# Shaping a minibinder for a YCII-related domain

How does a binder grip a surface that mixes small nonpolar side chains with polar and charged ones? This mostly helical site on a YCII-related domain-containing protein from Sphingomonadales poses that problem: covering nonpolar surface is favorable, but stripping water from polar groups has a cost.

Target sequence: MLIISLTYVAPVEGVDALLDEHVRWLKRGHEAGHFIAWGRKVPRTGGVIFAHGDRAAVEALASTDPFVANGVAEVEVIEFVPTFAAEGLERLTQ

Starting binder: SNPEELRELLDSLLEKAENDVKALARAGKIYRSLMRRARAEGDEEAIEILRERNERLEEIVLR

Predicted starting complex, target first:
């Protein structure tokens, strides 16, 4: 199981200018079976994506995020082994 | 750095990445490192060369 953590390094106006491209990228990753959930950090300093797949493939995919590719966010990929998931969240362990 | 050499490097990395998951991970890491350097140096030509290859890298991953 992987987490893609994005941290903005540009003003929010630069982030918003790329938002449509970023959302389309998210949807492509979801359609390919990689991204299963995502959202914004609180406060709005970045985003978080929950992902399935090989670590190497997910790291390469994260590099292609329009935010990362255009230098408005930095990315960290965190791998963890799910040891528990609540009822209704079994996809986190699959 | 020399634009033709950069294009040749990136095209070679992407060709290897098409057939090898470990090569794909290396390509992603190298891509991020080169982009960070190009932006720090203000090398707009290098940035554009890297941006053009970004689409191909994504296509390989999403196959």
């Amino acid at each position: 199981m992987l987490i893609i953590s994005l941290t903005y390094v540009a003003p929010v106006e630069g982030v918003d200018a790329l938002l449509d491209e970023h959302v389309r990228w998210l949807k492509r990753g979801h359609e390919a079976g990689h991204f299963i959930a995502w959202g914004r950090k609180v406060p709005r300093t970045g985003g978080v994506i929950f992902a399935h797949g090989d670590r190497a493939a997910v790291e390469a995919l994260a590099s292609t995020d329009p935010f990362v590719a255009n230098g408005v966010a930095e990315v960290e990929v965190i791998e963890f082994v799910p040891t528990f998931a609540a009822e209704g969240l079994e996809r986190l362990t699959q | 750095s020399n634009p033709e050499e950069l294009r040749e490097l990136l095209d070679s990395l992407l060709e290897k990445a098409e057939n090898d998951v470990k090569a794909l991970a290396r390509a992603g890491k190298i891509y991020r490192s080169l982009m960070r350097r190009a932006r720090a140096e203000g090398d707009e030509e290098a940035i554009e060369i890297l941006r053009e290859r970004n689409e191909r890298l994504e296509e390989i991953v999403l196959r």

All structures and outcomes here are computed, and none has been checked by experiment. Each trial makes replacements in the incumbent, the best binder so far.

## Trial 1: Val21 to Met, Leu62 to Ile

Binder Val21, in helix 2, grazes target Asp54 and Ala56, while Leu62, in binder helix 3, rests against target Leu61. Can Val21 to Met with Leu62 to Ile be regarded as beneficial?

Result: No, the pair is predicted to be inconsequential, and the incumbent stays. Met21 meets target Asp54 and Ala57, and Ile62 touches target Ala32 and Leu61. Both positions seem to tolerate other nonpolar shapes.

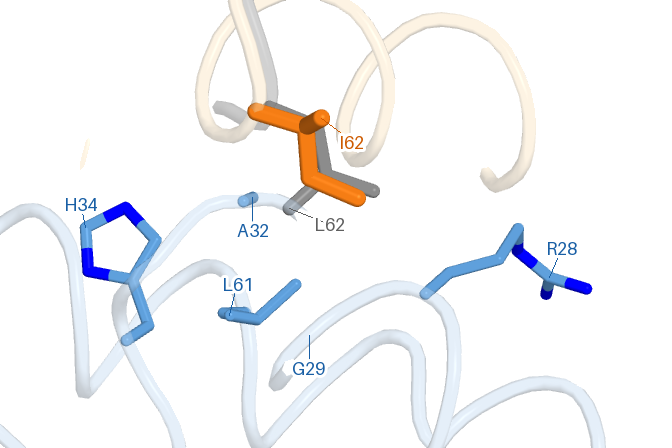
Leu62 to Ile near target Ala32 and Leu61, with the old side chain gray, the new one orange and target residues blue. Dashes in these pictures mark polar contacts in a single prediction; the text follows the consensus of the predictions, so the two can differ.

## Trial 2: Met35 to Phe, Asn54 to Glu

Binder Met35, in helix 2, touches target Ala69. Binder Asn54, in helix 3, hydrogen-bonds to the backbone of target Thr64. Would weaker binding be predicted for Met35 to Phe with Asn54 to Glu?

Result: Yes, weaker binding is predicted, and neither is kept. No reliable pose emerges. Glutamate cannot donate a hydrogen bond as asparagine does, and phenylalanine is bulky, so either could be responsible.

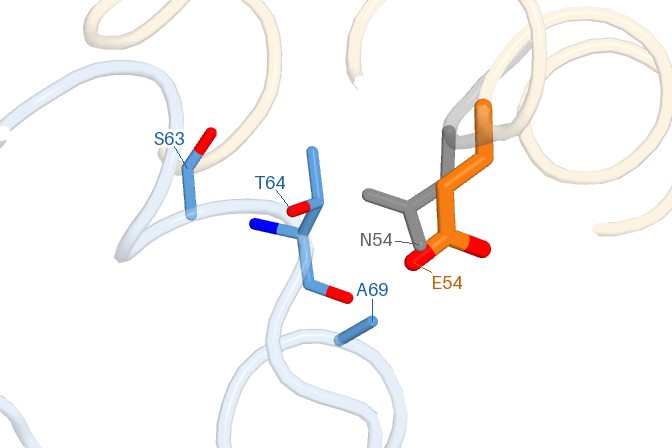
Asn54 to Glu beside target Ser63, Thr64 and Ala69.

## Trial 3: Gly28 to Phe, Arg39 to Trp

In binder helix 2, the Gly28 backbone hydrogen-bonds to target Ser63, and Arg39 to the backbone of target Asn70. Is Gly28 to Phe with Arg39 to Trp an improvement?

Result: No, it is a predicted step backward, with no dependable placement. A ring may not fit where glycine approaches the target, or tryptophan may lose arginine's hydrogen bond.

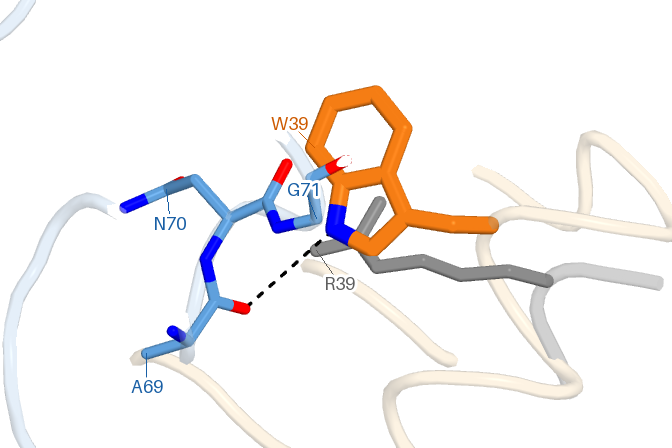
Arg39 to Trp near target Ala69, Asn70 and Gly71.

## Trial 4: Val61 to Met

Binder Val61, in helix 3, nestles among target Ala57, Ala60 and Leu61. What would you expect from Val61 to Met?

Result: Weaker binding is predicted, so valine stays. The modelled pose is uncertain, but methionine may be too long for a space that suits compact valine.

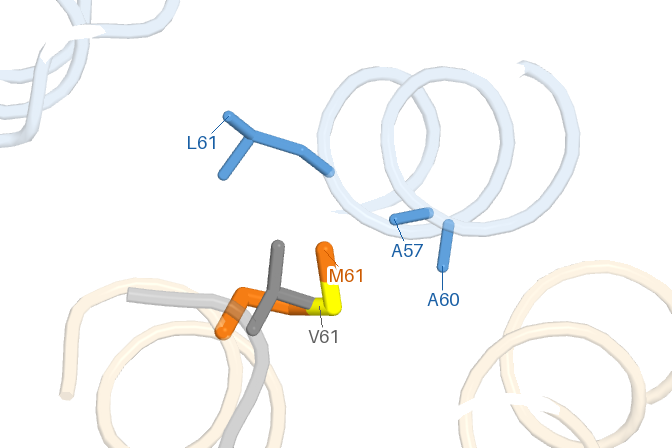
Val61 to Met among target Ala57, Ala60 and Leu61.

## Trial 5: Ala25 to Val, Glu58 to Ser

Binder Ala25, in helix 2, touches target Ala56. Binder Glu58, in helix 3, forms a salt bridge with target Arg28 and leans on target Thr64. Would Ala25 to Val with Glu58 to Ser outcompete the incumbent?

Result: No, it is predicted to lose, and its position is unresolved. Crowding by valine and loss of the charge pair are both plausible causes.

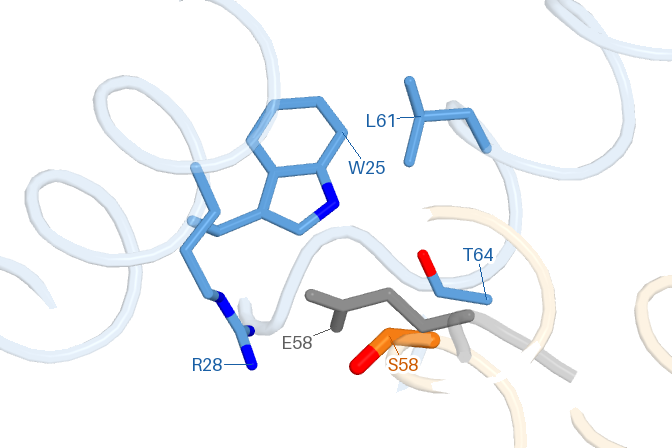
Glu58 to Ser near target Arg28 and Thr64.

## Trial 6: Glu58 to Asp

Binder Glu58 still pairs with target Arg28. Can Glu58 to Asp, which keeps the charge on a shorter side chain, be regarded as beneficial?

Result: No, it is predicted to be detrimental, and no trustworthy pose results. Charge alone appears insufficient, perhaps because aspartate cannot comfortably reach the arginine from the incumbent's pose.

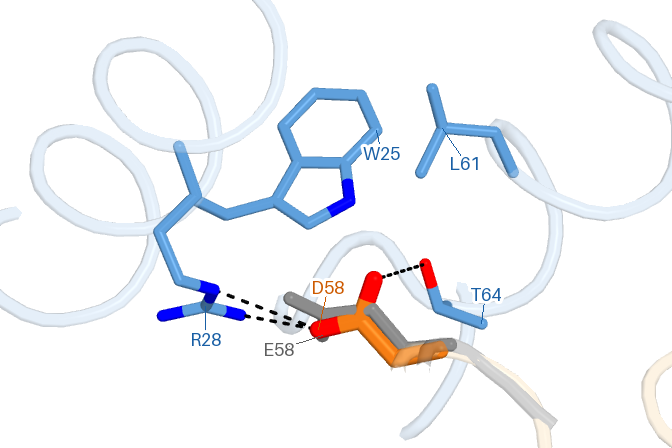
Glu58 to Asp near target Trp25, Arg28 and Thr64.

## Trial 7: Leu62 to Glu

Binder Leu62 lies against target Leu61. Would the Leu62 to Glu variant be expected to bind less well?

Result: Yes, weaker binding is predicted, and leucine stays. The complex cannot be modelled with confidence, but a carboxylate against leucine would probably shed water without gaining a partner.

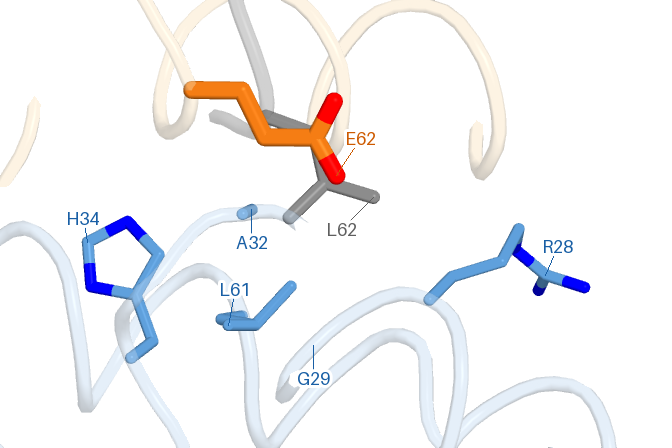
Leu62 to Glu near target Ala32, His34 and Leu61.

## Trial 8: Glu58 to Ser, Leu62 to Val

A helical turn apart, binder Glu58 and Leu62 engage target Arg28 and Leu61, respectively. Is Glu58 to Ser with Leu62 to Val an improvement?

Result: No, predicted binding is on par, so the incumbent stays. The binder shifts: Ser58 hydrogen-bonds to target Arg28, while Val62 makes a backbone hydrogen bond with target His34 and still touches target Leu61. Some contacts with target Ser63 disappear. The new arrangement may compensate for the missing salt bridge.

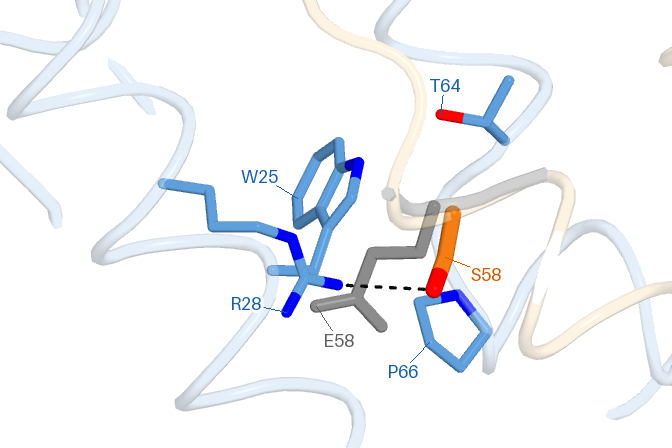
Glu58 to Ser near target Arg28 and Pro66, with the old binder laid onto the new pose.

## Trial 9: Lys22 to Gln, Leu24 to Ala

In binder helix 2, Lys22 has no lasting target contact, while Leu24 presses against target Ala57 and Ala60. What would you expect from Lys22 to Gln with Leu24 to Ala?

Result: Much stronger binding is expected, and this variant becomes the incumbent. Gln22 only brushes target Ala56, as Ala24 does target Ala60. Binder Val21 now settles against target Ala56 and Ala57, and binder Leu62 against target Arg28, although the hydrogen bonds from binder Gly28 and Asn54 are lost. Removing leucine's bulk may let the helices seat better, but neither replacement is tested alone.

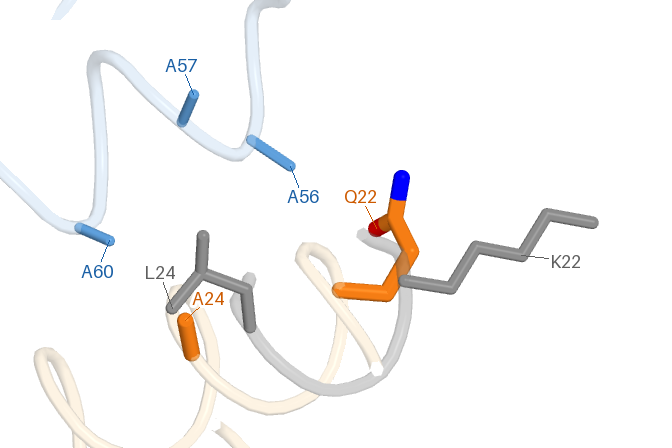
Leu24 to Ala and Lys22 to Gln near target Ala56, Ala57 and Ala60.

## Trial 10: Asn54 to Ile

Binder Asn54 now touches target Ala69 without its earlier hydrogen bond. Would the Asn54 to Ile variant outcompete the incumbent?

Result: Yes, it is predicted to, and Ile54 is carried forward. It contacts both target Thr64 and Ala69. A nonpolar side chain probably suits their methyl groups better than an amide with no partner on the target.

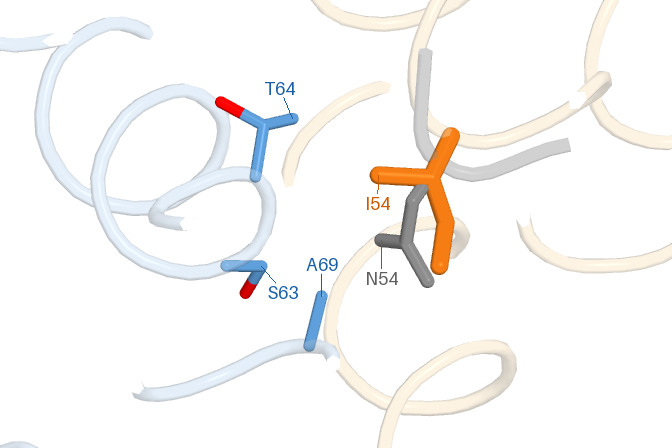
Asn54 to Ile beside target Thr64 and Ala69.

## Trial 11: Ala24 to Ile, Glu58 to Ala

Binder Ala24 grazes target Ala60, and binder Glu58 pairs with target Arg28. Can Ala24 to Ile with Glu58 to Ala be regarded as beneficial?

Result: No, the pair is predicted to be severely detrimental, leaving no credible pose. Renewed bulk at binder position 24, the loss of a polar partner for the arginine, or both could explain it.

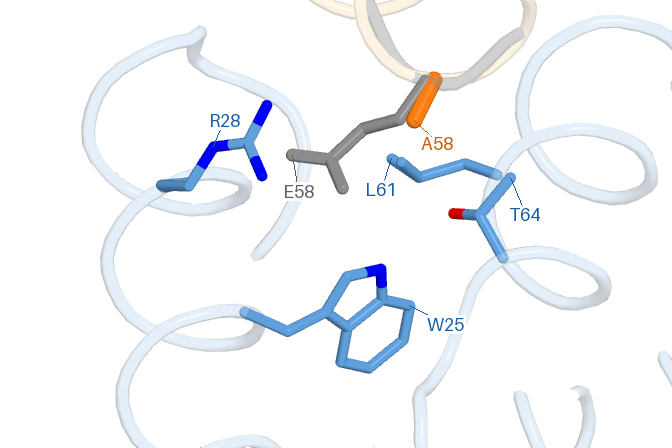
Glu58 to Ala near target Arg28, Leu61 and Thr64.

## Trial 12: Val21 to Tyr, Arg51 to Gln

Binder Val21 sits against target Ala56 and Ala57, and Arg51, in binder helix 3, skims target Asn70. Would weaker binding be predicted for Val21 to Tyr with Arg51 to Gln?

Result: No, comparable binding is predicted, and the incumbent stays. Tyr21 adds contact with target Asp54, Gln51 brushes target Ala69 and Asn70, and binder Arg32 gains a salt bridge with target Glu74. The edited positions may be peripheral enough to accept varied side chains.

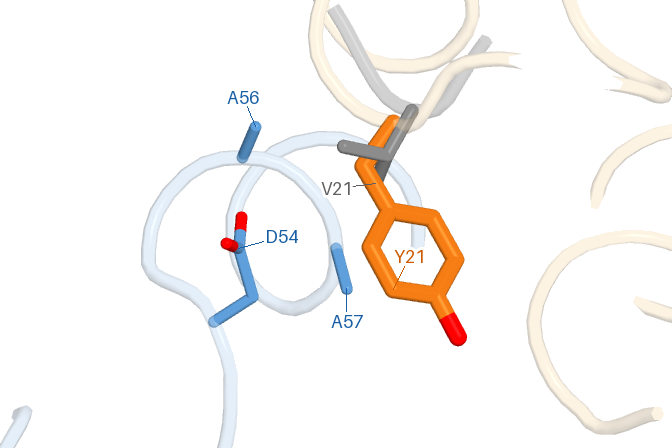
Val21 to Tyr near target Asp54, Ala56 and Ala57.

## Trial 13: Ala25 to Ile

Binder Ala25 rests on target Ala56. Is the Ala25 to Ile variant an improvement?

Result: No, it is a large predicted step backward. Ile25 reaches target Ala56, Glu59 and Ala60, and salt bridges appear elsewhere. However, binder Arg32 loses contact with target Ser63, as binder Val61 does with target Ala57. The larger side chain may wedge the helices apart, which would also fit the earlier valine variant.

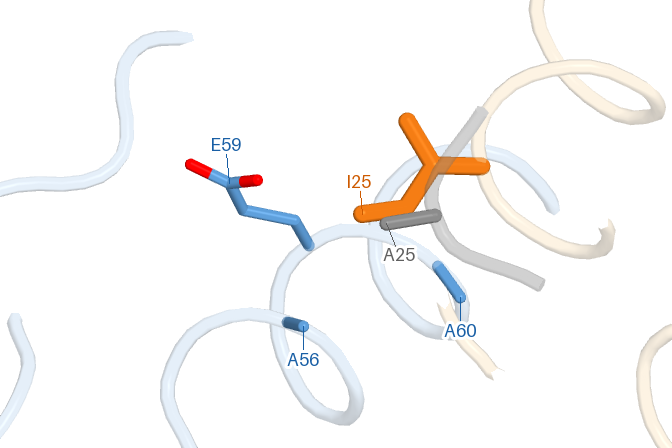
Ala25 to Ile near target Ala56, Glu59 and Ala60.

## Trial 14: Leu10 to Ala, Arg32 to Val

Binder Leu10, in helix 1, has no persistent target contact. Binder Arg32, in helix 2, lies against target Ser63 and Val68. What would you expect from Leu10 to Ala with Arg32 to Val?

Result: Stronger binding is expected, and both replacements are kept. Val32 touches the same target residues, Ala10 stays out of the interface, and binder Val61 loses target Ala57. The contacts do not explain the gain. Valine may offer similar packing with less flexibility, but its effect is not isolated.

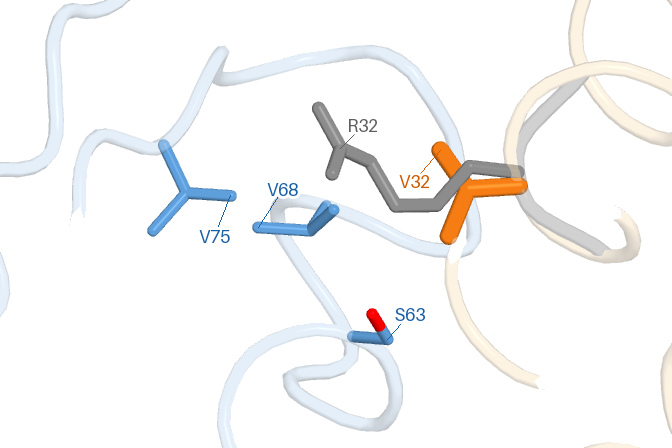
Arg32 to Val near target Ser63, Val68 and Val75.

## Trial 15: Asn19 to Glu, Gln22 to Glu

Binder Asn19, in a loop, makes no stable target contact, and binder Gln22 just reaches target Ala56. Would Asn19 to Glu with Gln22 to Glu outcompete the incumbent?

Result: Plausibly not; they look evenly matched in prediction, and neither replacement is kept. Glu19 remains off the interface. Glu22 touches target Ala56 but approaches target Asp54, so repulsion may offset the added packing.

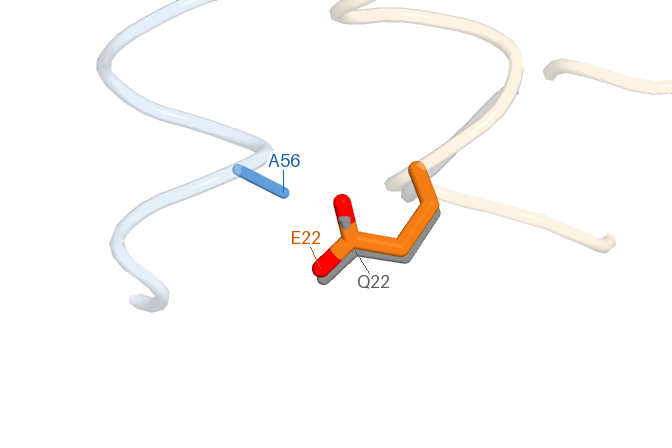
Gln22 to Glu beside target Ala56.

## Trial 16: Gln22 to Phe

Binder Gln22 still only brushes target Ala56. Can Gln22 to Phe be regarded as beneficial?

Result: No, it is predicted to be inconsequential, and glutamine stays. The ring rests on target Ala56, perhaps too exposed to contribute much.

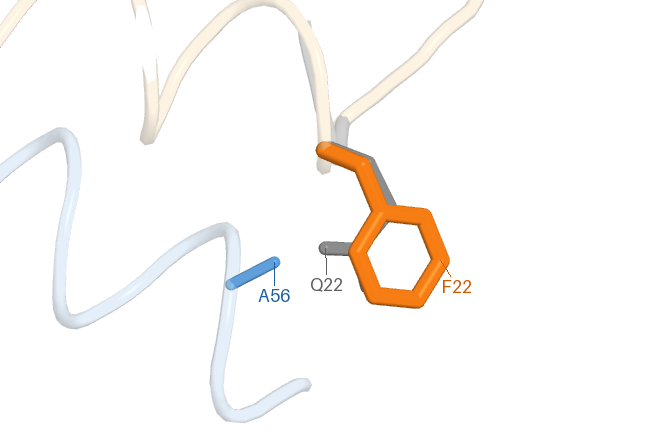
Gln22 to Phe beside target Ala56.

## The best design

The best design carries Leu10 to Ala, Lys22 to Gln, Leu24 to Ala, Arg32 to Val and Asn54 to Ile. It is predicted to bind far better than the start, through a confidently modelled interface.

Final sequence: SNPEELRELADSLLEKAENDVQAAARAGKIYVSLMRRARAEGDEEAIEILRERIERLEEIVLR

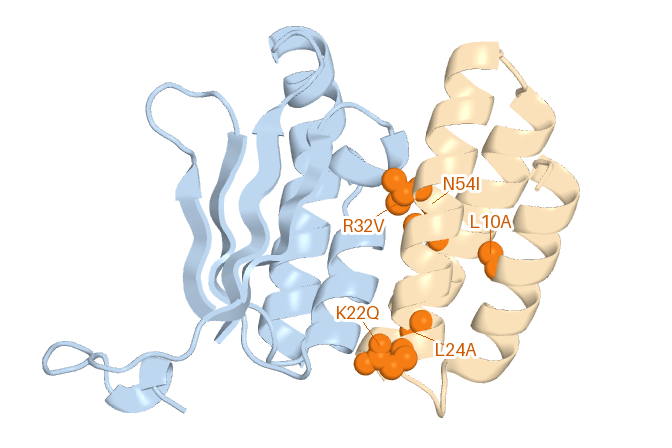
The whole final complex, with the target pale blue, the binder pale orange and side chains that differ from the start as orange spheres.

## What this target wants

On binder helix 2, the predictions favor alanine at positions 24 and 25, facing the target's alanine-rich helix, and are compatible with compact Val32 against target Ser63 and Val68. In the final model, binder Lys29 pairs with target Glu59, and binder Arg39 hydrogen-bonds to target Asn70. Binder positions 21 and 22 are permissive.

On binder helix 3, the predictions favor nonpolar Ile54 and Leu57 against target Thr64, a compact Val61, and an aliphatic residue at position 62 against target Leu61. Binder Glu58 supplies charge and reach for target Arg28; serine matches it only alongside Val62, in a shifted pose.

The predictions argue against bulk at binder position 25 and probably 24, methionine at 61, aspartate at 58 and glutamate at 62. Overall, they appear to favor a close fit over simply adding contacts.